Side-chain swaps in a nanobody against a bacterial MBG domain-containing protein

The target, a bacterial MBG domain-containing protein or one domain of it, had this sequence: MVPNSSFRTVTPSDTYAIKGGPARALYVGGTGAVAALNENGVAVTFEAVPAGAVLPIATARVNATGTTATNIIAL

The binder, a nanobody (VHH) of 122 residues, began as: QVQLQESGGGLVQAGGSLRLSCAASGNTSSIFQTGWYRQAPGKEREFVASISSRGDIYYADSVKGRFTISRDNAKNTVYLQMNSLKPEDTAVYYCAVLVLIDEERNRYRYYWGQGTQVTVSS

Co-folded model of the target and the binder:
């Protein structure tokens, strides 16, 4: 699944929150690891997330450290 | 540990239907999402559908309206009902589960089944 013209592309950052507010879930377009903050501000790590997966995590930030996945979209 | 067994693949004519099953055993309470992926010869594995433990469902655009994912918690089994099958649906279908593997460090990992072949003839 690729959102059409309204999706929010996430740039992983160890300092900046997801642009436009927290994501309810994350689409991953390129296979890799994803590190994201849970509701307590602690990193949750998803290993080897396959391309096309939708991660069931509500998150305010995707960290650069620990994230090797690409084309991440906030849903 | 979680073990997965896919079943329900086979040969079917275009327009036909198949139901795939992904039965999970072992530490199934740690599963947060079950999904189906497929890989046709010469192509990369692609997402088909997923259902989270809370019931959130997603489909790839190519299967929306034709495929339905569902879960039977009593059997620890996730199903993929595939209707109106087309030759381009021919692929090995894999079940994958997202599992919490380290609670102290909040680490999650995907585990994969062995795959089941679906062949749609014209």
């Amino acid at each position: 699944m690729v959102p059409n013209s309204s999706f929010r592309t996430v740039t992983p950052s160890d300092t900046y929150a997801i642009k436009g507010g927290p994501a309810r879930a994350l689409y991953v377009g390129g296979t890799g690891a994803v590190a994201a903050l849970n509701e307590n501000g602690v990193a949750v790590t998803f290993e080897a997330v396959p391309a096309g997966a939708v991660l069931p995590i509500a998150t305010a930030r995707v960290n650069a450290t620990g994230t090797t996945a690409t084309n991440i979209i906030a849903l | 540990q979680v073990q997965l067994q896919e079943s329900g693949g086979g040969l079917v004519q275009a327009g036909g239907s198949l139901r795939l099953s992904c039965a999970a055993s072992g530490n199934t309470s740690s599963i947060f999402q079950t999904g189906w992926y497929r890989q046709a010869p010469g192509k990369e594995r692609e997402f088909v559908a997923s259902i989270s433990s809370r019931g959130d469902i997603y489909y790839a655009d190519s299967v929306k309206g034709r495929f339905t994912i569902s879960r039977d918690n009593a059997k620890n089994t996730v199903y993929l009902q595939m209707n109106s099958l087309k030759p381009e649906d021919t692929a090995v279908y894999y079940c994958a589960v997202l599992v919490l593997i380290d609670e102290e460090r909040n680490r999650y990992r995907y585990y994969w089944g062995q795959g089941t072949q679906v062949t749609v003839s014209s």

The site centered on two strands of the target and the loop from E47 to A51 between them. In the binder's CDR3, N106 and Y108 formed backbone hydrogen bonds along target T45 to E47, while R107 and R109 made salt bridges with target E47. Binder L98 and Y108 covered target F46, and binder Y37, Y110 and W112 gathered around target P50. From CDR1, Q33 reached target V54 and P56. Numbering here is sequential along each chain and follows no antibody scheme. The structures and the changes in binding all came from a computational model that assessed predicted interfaces, and none was measured.

The first variant, S52→F in the binder's CDR2, ranked far worse than the starting design. The serine had only grazed target P56, whereas the phenylalanine lay against it. Aromatic rings often pair well with proline, so the new contact did not explain the result, although the ring may have been too bulky for this spot.

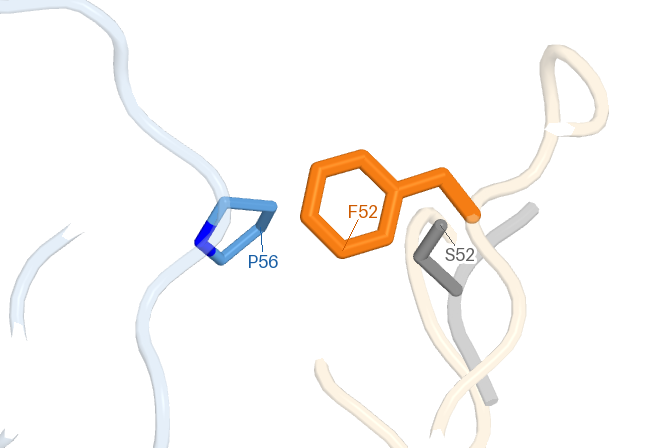
S52→F beside target P56, with the old side chain in gray, the new one in orange and the target in blue. Only one of the repeated predictions is pictured each time, with dashes for its possible hydrogen bonds; the description keeps to bonds found in a majority of the models.

With L98→F in CDR3, the nanobody was expected to be a much weaker binder. The leucine had rested against target F46 and P56, but the variant could not be placed reliably on the target. A rigid ring possibly fitted this hydrophobic patch less well than a smaller, branched chain.

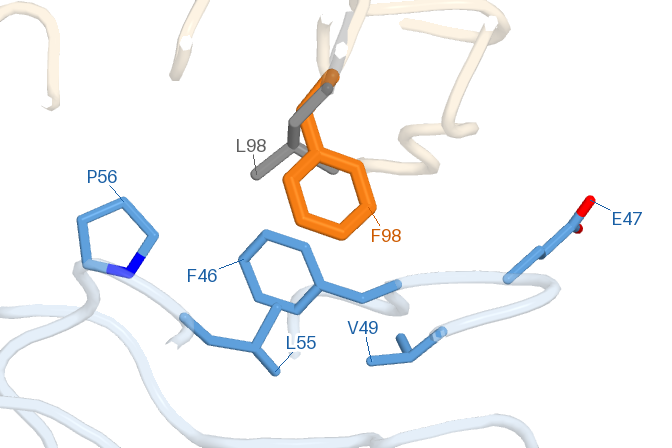
L98→F among target F46, V49, L55 and P56.

The CDR1 swap Q33→H was far inferior by the score. Histidine kept the contact with target P56 but lost the glutamine's hydrogen bond to the backbone of target V54. The reach and flexibility of glutamine probably mattered in presenting a polar group to that backbone.

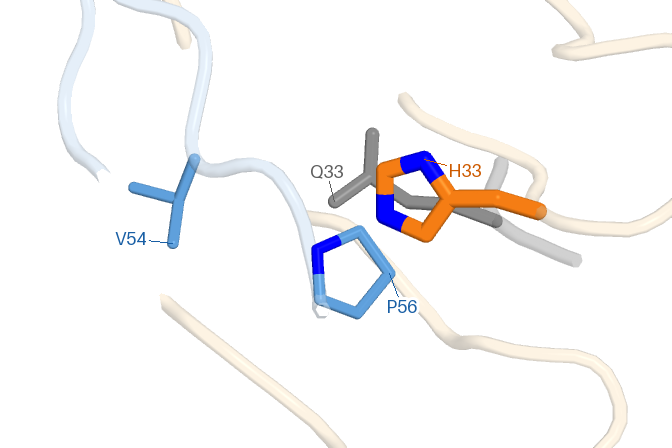
Q33→H next to target V54 and P56.

Y110→R, in CDR3, was predicted to be strongly deleterious. The tyrosine had lain across target V49, P50 and L55, and with arginine no dependable complex emerged. Those target side chains are all nonpolar and would presumably offer a charged group little in return for the water it shed.

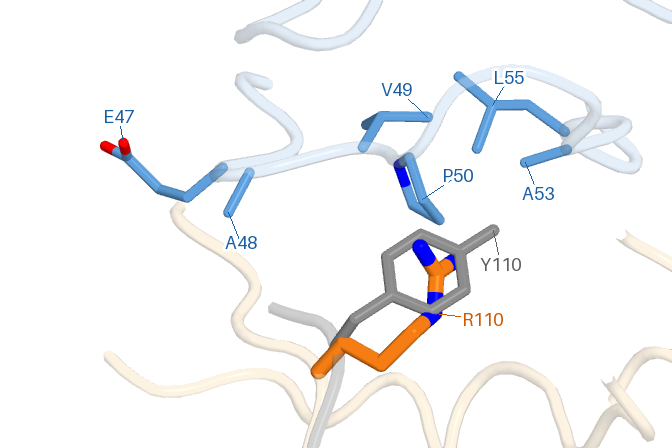
Y110→R with target V49, P50, L55 and their neighbors.

The combination Q33→E/Y58→D/L98→F/N106→T ranked far worse than the starting design. Originally, binder Q33 and Y58 had engaged target V54, binder L98 had met target F46 and P56, and binder N106 had run alongside target V44 and T45. The variant's placement was too uncertain to assign new contacts. L98→F had been damaging alone and might have sufficed, but the four effects could not be separated.

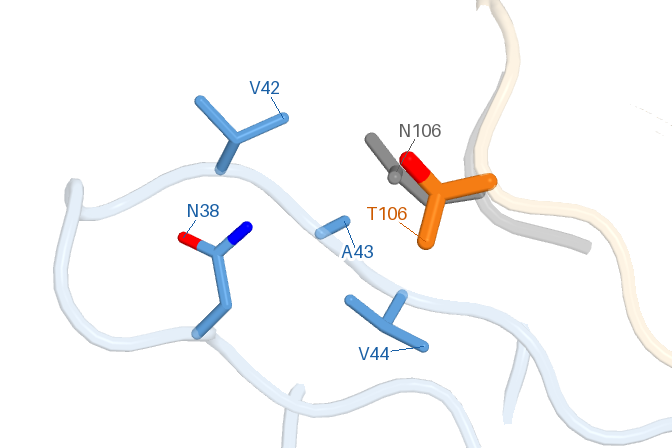
N106→T near target V42, A43 and V44, with the variant laid onto the earlier design's pose.

Taken alone, Q33→E was expected to give a much weaker binder. Glutamate still touched target P56, but the hydrogen bond to the V54 backbone disappeared. New contacts elsewhere, binder S52 against target P56 and a salt bridge from binder R54 to target E39, did not compensate. Glutamate has nearly the shape of glutamine but is charged and lacks its hydrogen-bond donor, so this result, like that for histidine, pointed to the value of the amide.

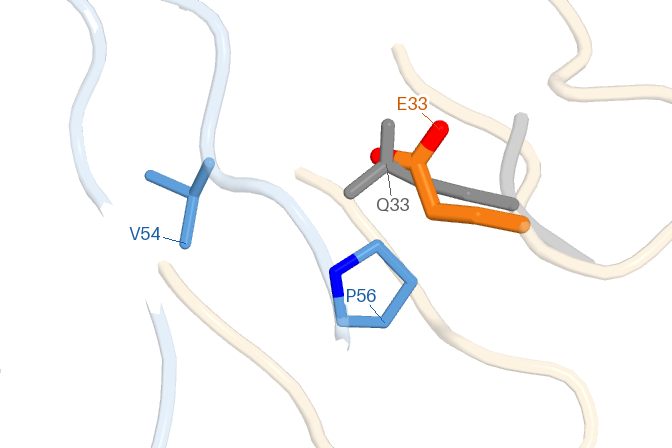
Q33→E alongside target V54 and P56.

The variant T28→I ranked better and became the best design so far. Neither threonine nor isoleucine at this CDR1 position made a lasting contact with the target, so the interface offered no explanation. An effect on the shape of the loop was possible. I28 was carried forward.

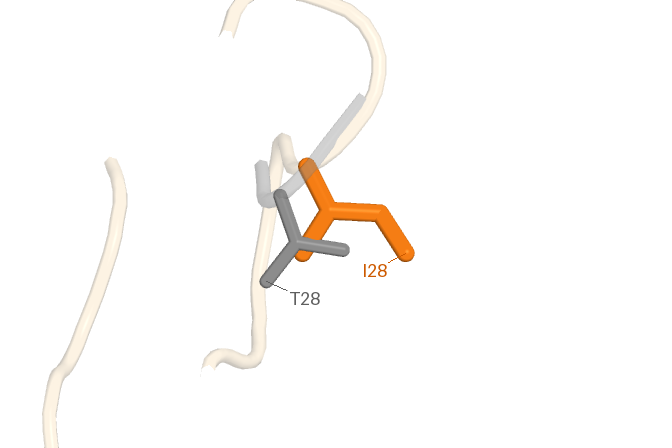
T28→I, with no target residue close enough to be drawn.

Added to that design, F32→L in CDR1 was superior by the score. Phenylalanine had only brushed target P56, whereas leucine settled against it, although binder Y110 lost its contact with target L55. The smaller side chain may have approached the proline more easily. The best design so far now carried I28 and L32.

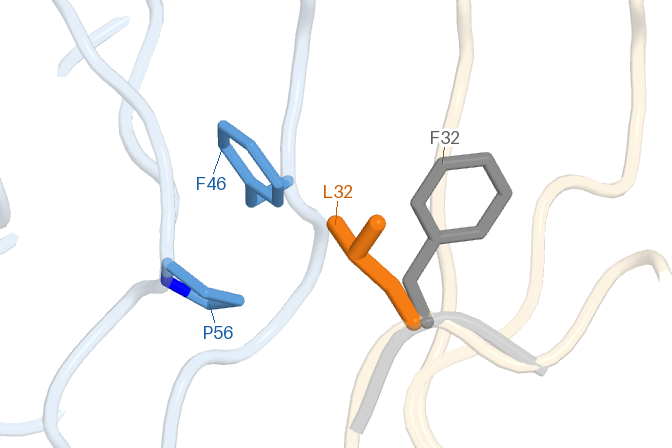
F32→L near target F46 and P56.

The CDR3 swap Y108→I was predicted to be highly deleterious. Isoleucine preserved the contacts with target V44 and F46 and the backbone hydrogen bonds to target T45 and E47. Farther away, however, binder L32 and S52 both lost the contact with target P56 that they had in the best design so far. The broad tyrosine ring may therefore have helped to set how the whole nanobody sat.

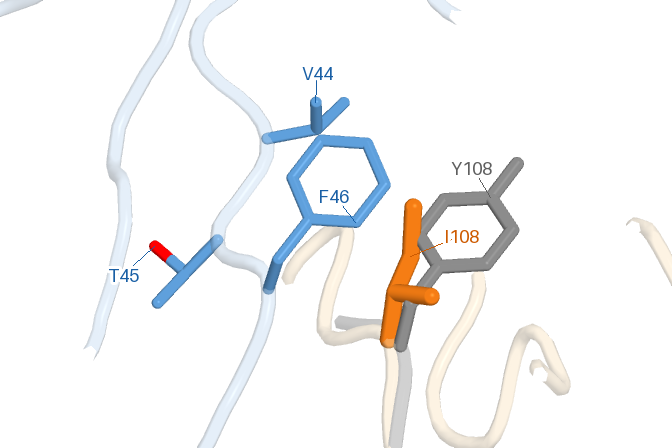
Y108→I against target V44, T45 and F46.

L32→F/Y58→G/R109→Y/Y110→I was far inferior by the score. It reversed the swap beside target P56, removed the side chain that met target V54, took a positive charge away from target E47 and replaced the ring over target V49 and P50. No trustworthy arrangement of the complex was found, and no single swap could be blamed.

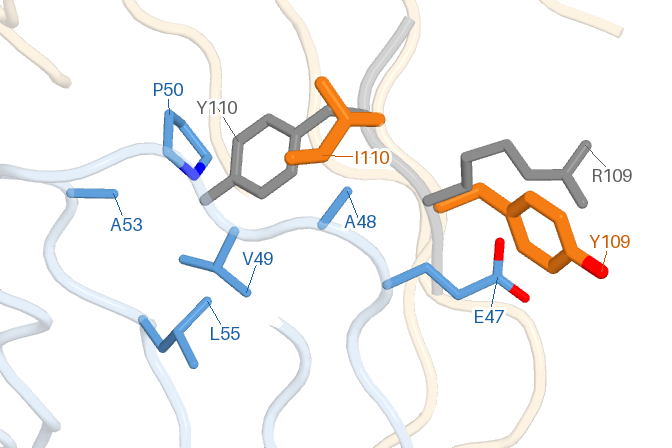
Y110→I and R109→Y near target E47, V49 and P50, with the variant superimposed on the earlier design's pose.

By itself, R109→Y ranked worse than the best design so far. The tyrosine lay against target E47 but could not reproduce the arginine's salt bridge, which suggested that charge was useful here. The setback was smaller than in the preceding variant, implying that the other three swaps had together added harm.

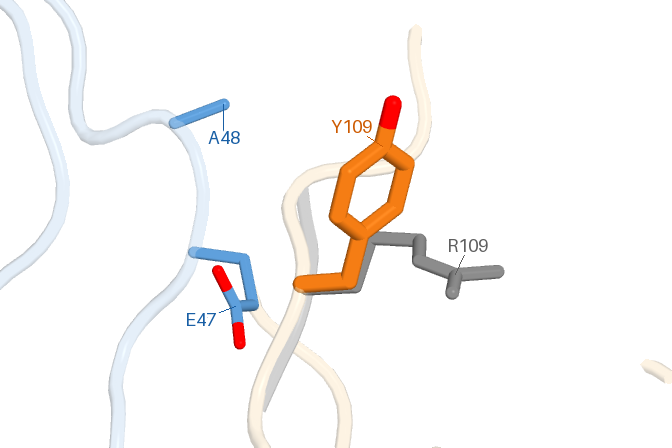
R109→Y beside target E47 and A48.

The variant Y108→E was expected to be a far weaker binder. Tyrosine had covered target V44 and F46, but with glutamate the model could not settle on a binding position. A carboxylate would suit that nonpolar surface poorly. Since hydrophobic isoleucine had also fared badly, the likelier common cause was loss of the large aromatic ring.

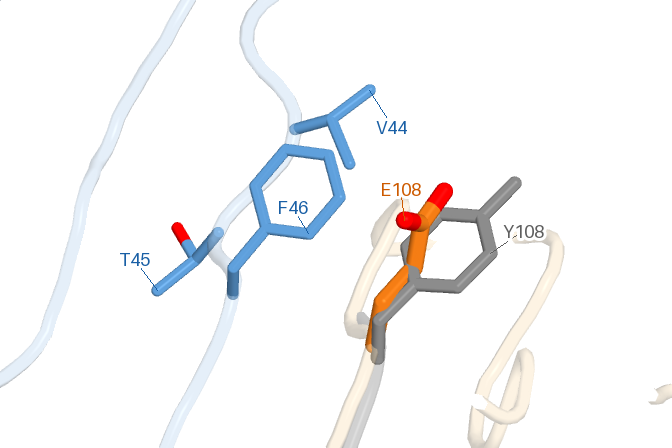
Y108→E with target V44, T45 and F46.

Next came L32→Y/Q33→I/L98→W/I101→K, which ranked far worse. Binder Y32, I33 and W98 all met target F46, W98 also reached target V49 and L55, and binder K101 formed a salt bridge with target E47. Yet the hydrogen bond to the target V54 backbone was gone, and the framework contacts had moved: binder Y37 from target P50 to A53, and binder F47 from target G52 to V54. The swaps together seemed to shift the nanobody into a less favorable position, despite the new contacts.

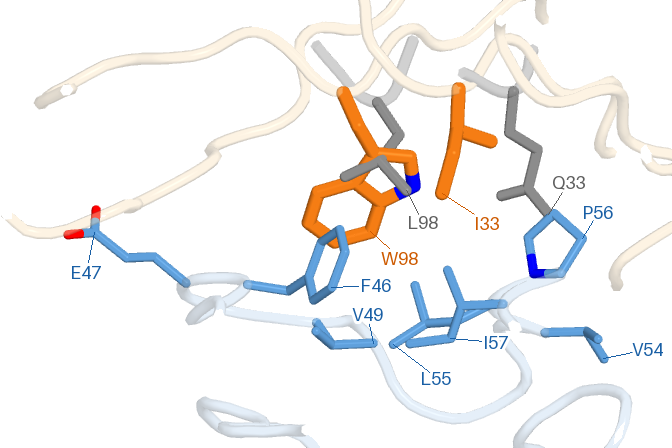
L98→W and Q33→I amid target F46, V49, V54, L55 and P56.

S52→A/L98→I/Y108→I/Y110→V was predicted to be severely deleterious. The original residues had touched target P56, F46, V44, V49 and P50, while their replacements could not be located with any assurance. Y108→I alone had already caused a large decline, so little could be concluded about the other three. Keeping the surface hydrophobic was evidently not sufficient.

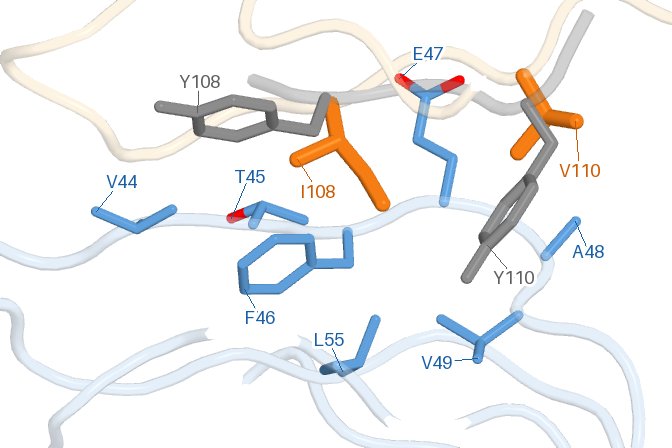
Y108→I and Y110→V near target V44, F46 and V49, with the variant overlaid on the earlier design's pose.

The CDR3 variant I101→V/E103→R/R105→G/N106→L was expected to be a stronger binder. Binder L106 kept the backbone hydrogen bond to target T45 and leaned on target V42, where asparagine had leaned on V44. Binder R107 also gained close contact with target E47. Of the other new residues, G105 skimmed target V44 much as arginine had skimmed A43, V101 gave up a faint contact with target E47, and R103, like the glutamate before it, had no persistent partner. Leucine against valine was a plausible source of the gain, but no swap was tested alone. All four joined I28 and L32 in the best design so far.

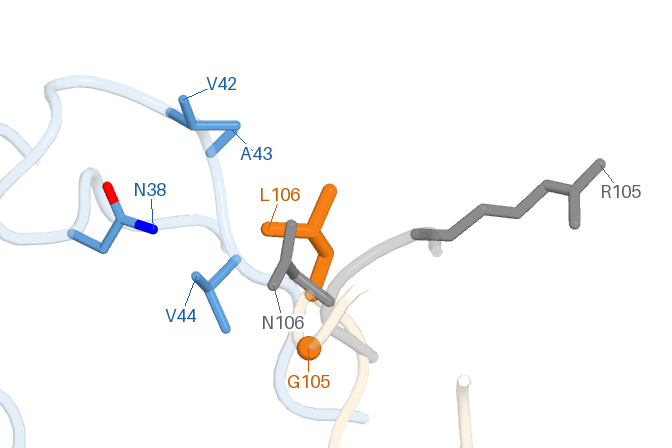
N106→L and R105→G beside target N38, V42, A43 and V44.

On this new background, L98→F was far inferior by the score. Leucine had contacted target F46, and phenylalanine reached target V49 and L55 as well, but binder Y110 lost its hold on V49. The ring may have intruded on space that the tyrosine used, a reading consistent with the earlier result for the same swap.

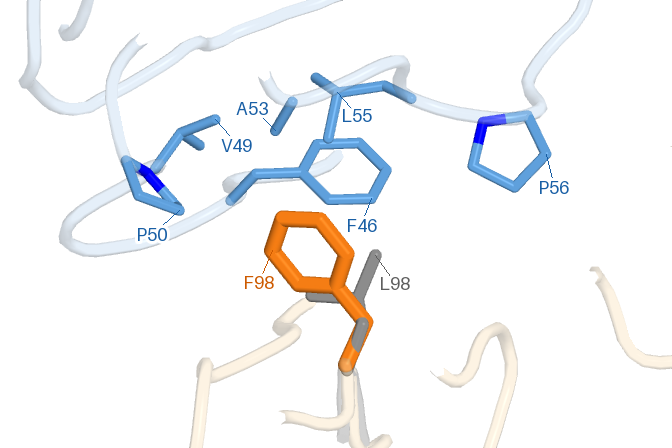
L98→F surrounded by target F46, V49, P50 and L55.

L32→I was predicted to be about neutral, and leucine was retained. Both isomers rested on target P56, a contact that binder L98 gained and binder S52 lost in the variant. Position 32 appeared to accept either branching pattern in a medium-sized aliphatic side chain.

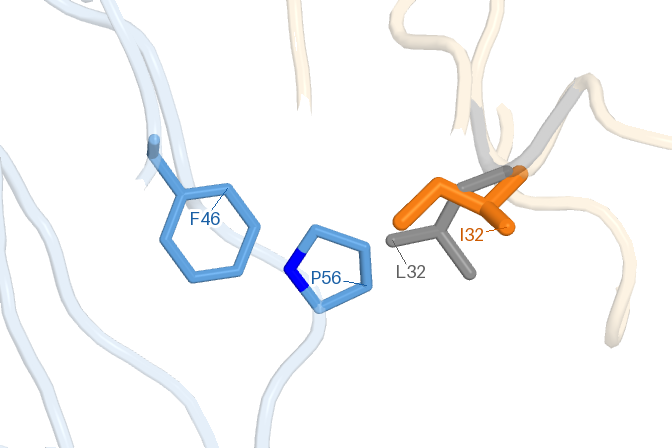
L32→I next to target F46 and P56.

The variant I28→T/Q33→E/G105→L/L106→N ranked worse than the best design so far. Binder E33 again lacked the hydrogen bond to target V54, and binder N106 returned from target V42 to V44 while keeping its backbone bond to T45. Binder L105 only grazed target A43, and position 28 still had no stable contact. Earlier single swaps made Q33→E and the loss of I28 reasonable suspects, although their shares here were unknown.

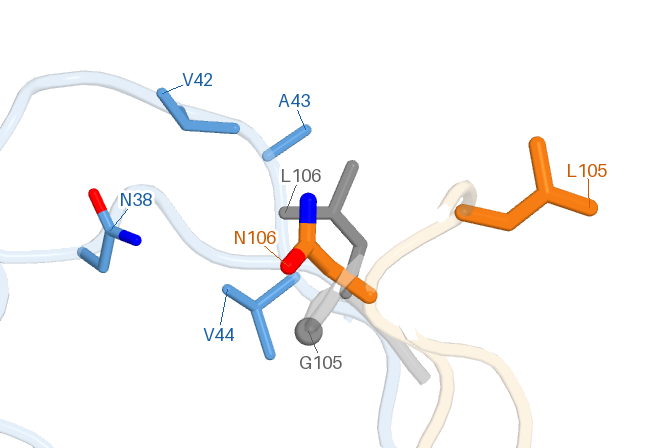
L106→N and G105→L alongside target N38, V42, A43 and V44.

The best design overall carried T28→I/F32→L/I101→V/E103→R/R105→G/N106→L. It ranked far better than the starting design, and its interface was predicted with confidence. Its sequence was: QVQLQESGGGLVQAGGSLRLSCAASGNISSILQTGWYRQAPGKEREFVASISSRGDIYYADSVKGRFTISRDNAKNTVYLQMNSLKPEDTAVYYCAVLVLVDREGLRYRYYWGQGTQVTVSS

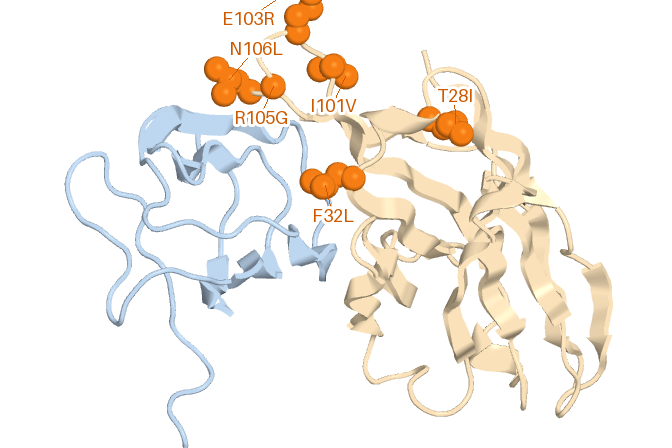
The whole final complex, with the target in pale blue, the binder in pale orange and the side chains that differ from the start as orange spheres.

For this target, the predictions favored a CDR3 whose backbone paired with target T45 and E47 through binder positions 106 and 108. They favored tyrosine at binder 108 over target V44 and F46, tyrosine at 110 over target V49 and P50, leucine at 98 against target F46, and arginine at 109, which shared target E47 with binder R107. In CDR1 they preferred glutamine at 33 for the target V54 backbone, leucine or isoleucine at 32 for target P56, and isoleucine at 28 for reasons the contacts did not reveal. Binder L106, against target V42, was favored only as part of a group. Binder Y37, F47, Y58 and W112 completed the interface but were never varied individually.

The predictions disfavored phenylalanine at binder positions 52 and 98, loss of the amide at 33 or the positive charge at 109, and charged or smaller aliphatic replacements for the tyrosines at 108 and 110, although the aliphatic ones at 110 were seen only in combinations. On this largely nonpolar site, they preferred side chains of fitting size, with the hydrogen bonds and salt bridges intact, to bulkier ones that touched more of the target.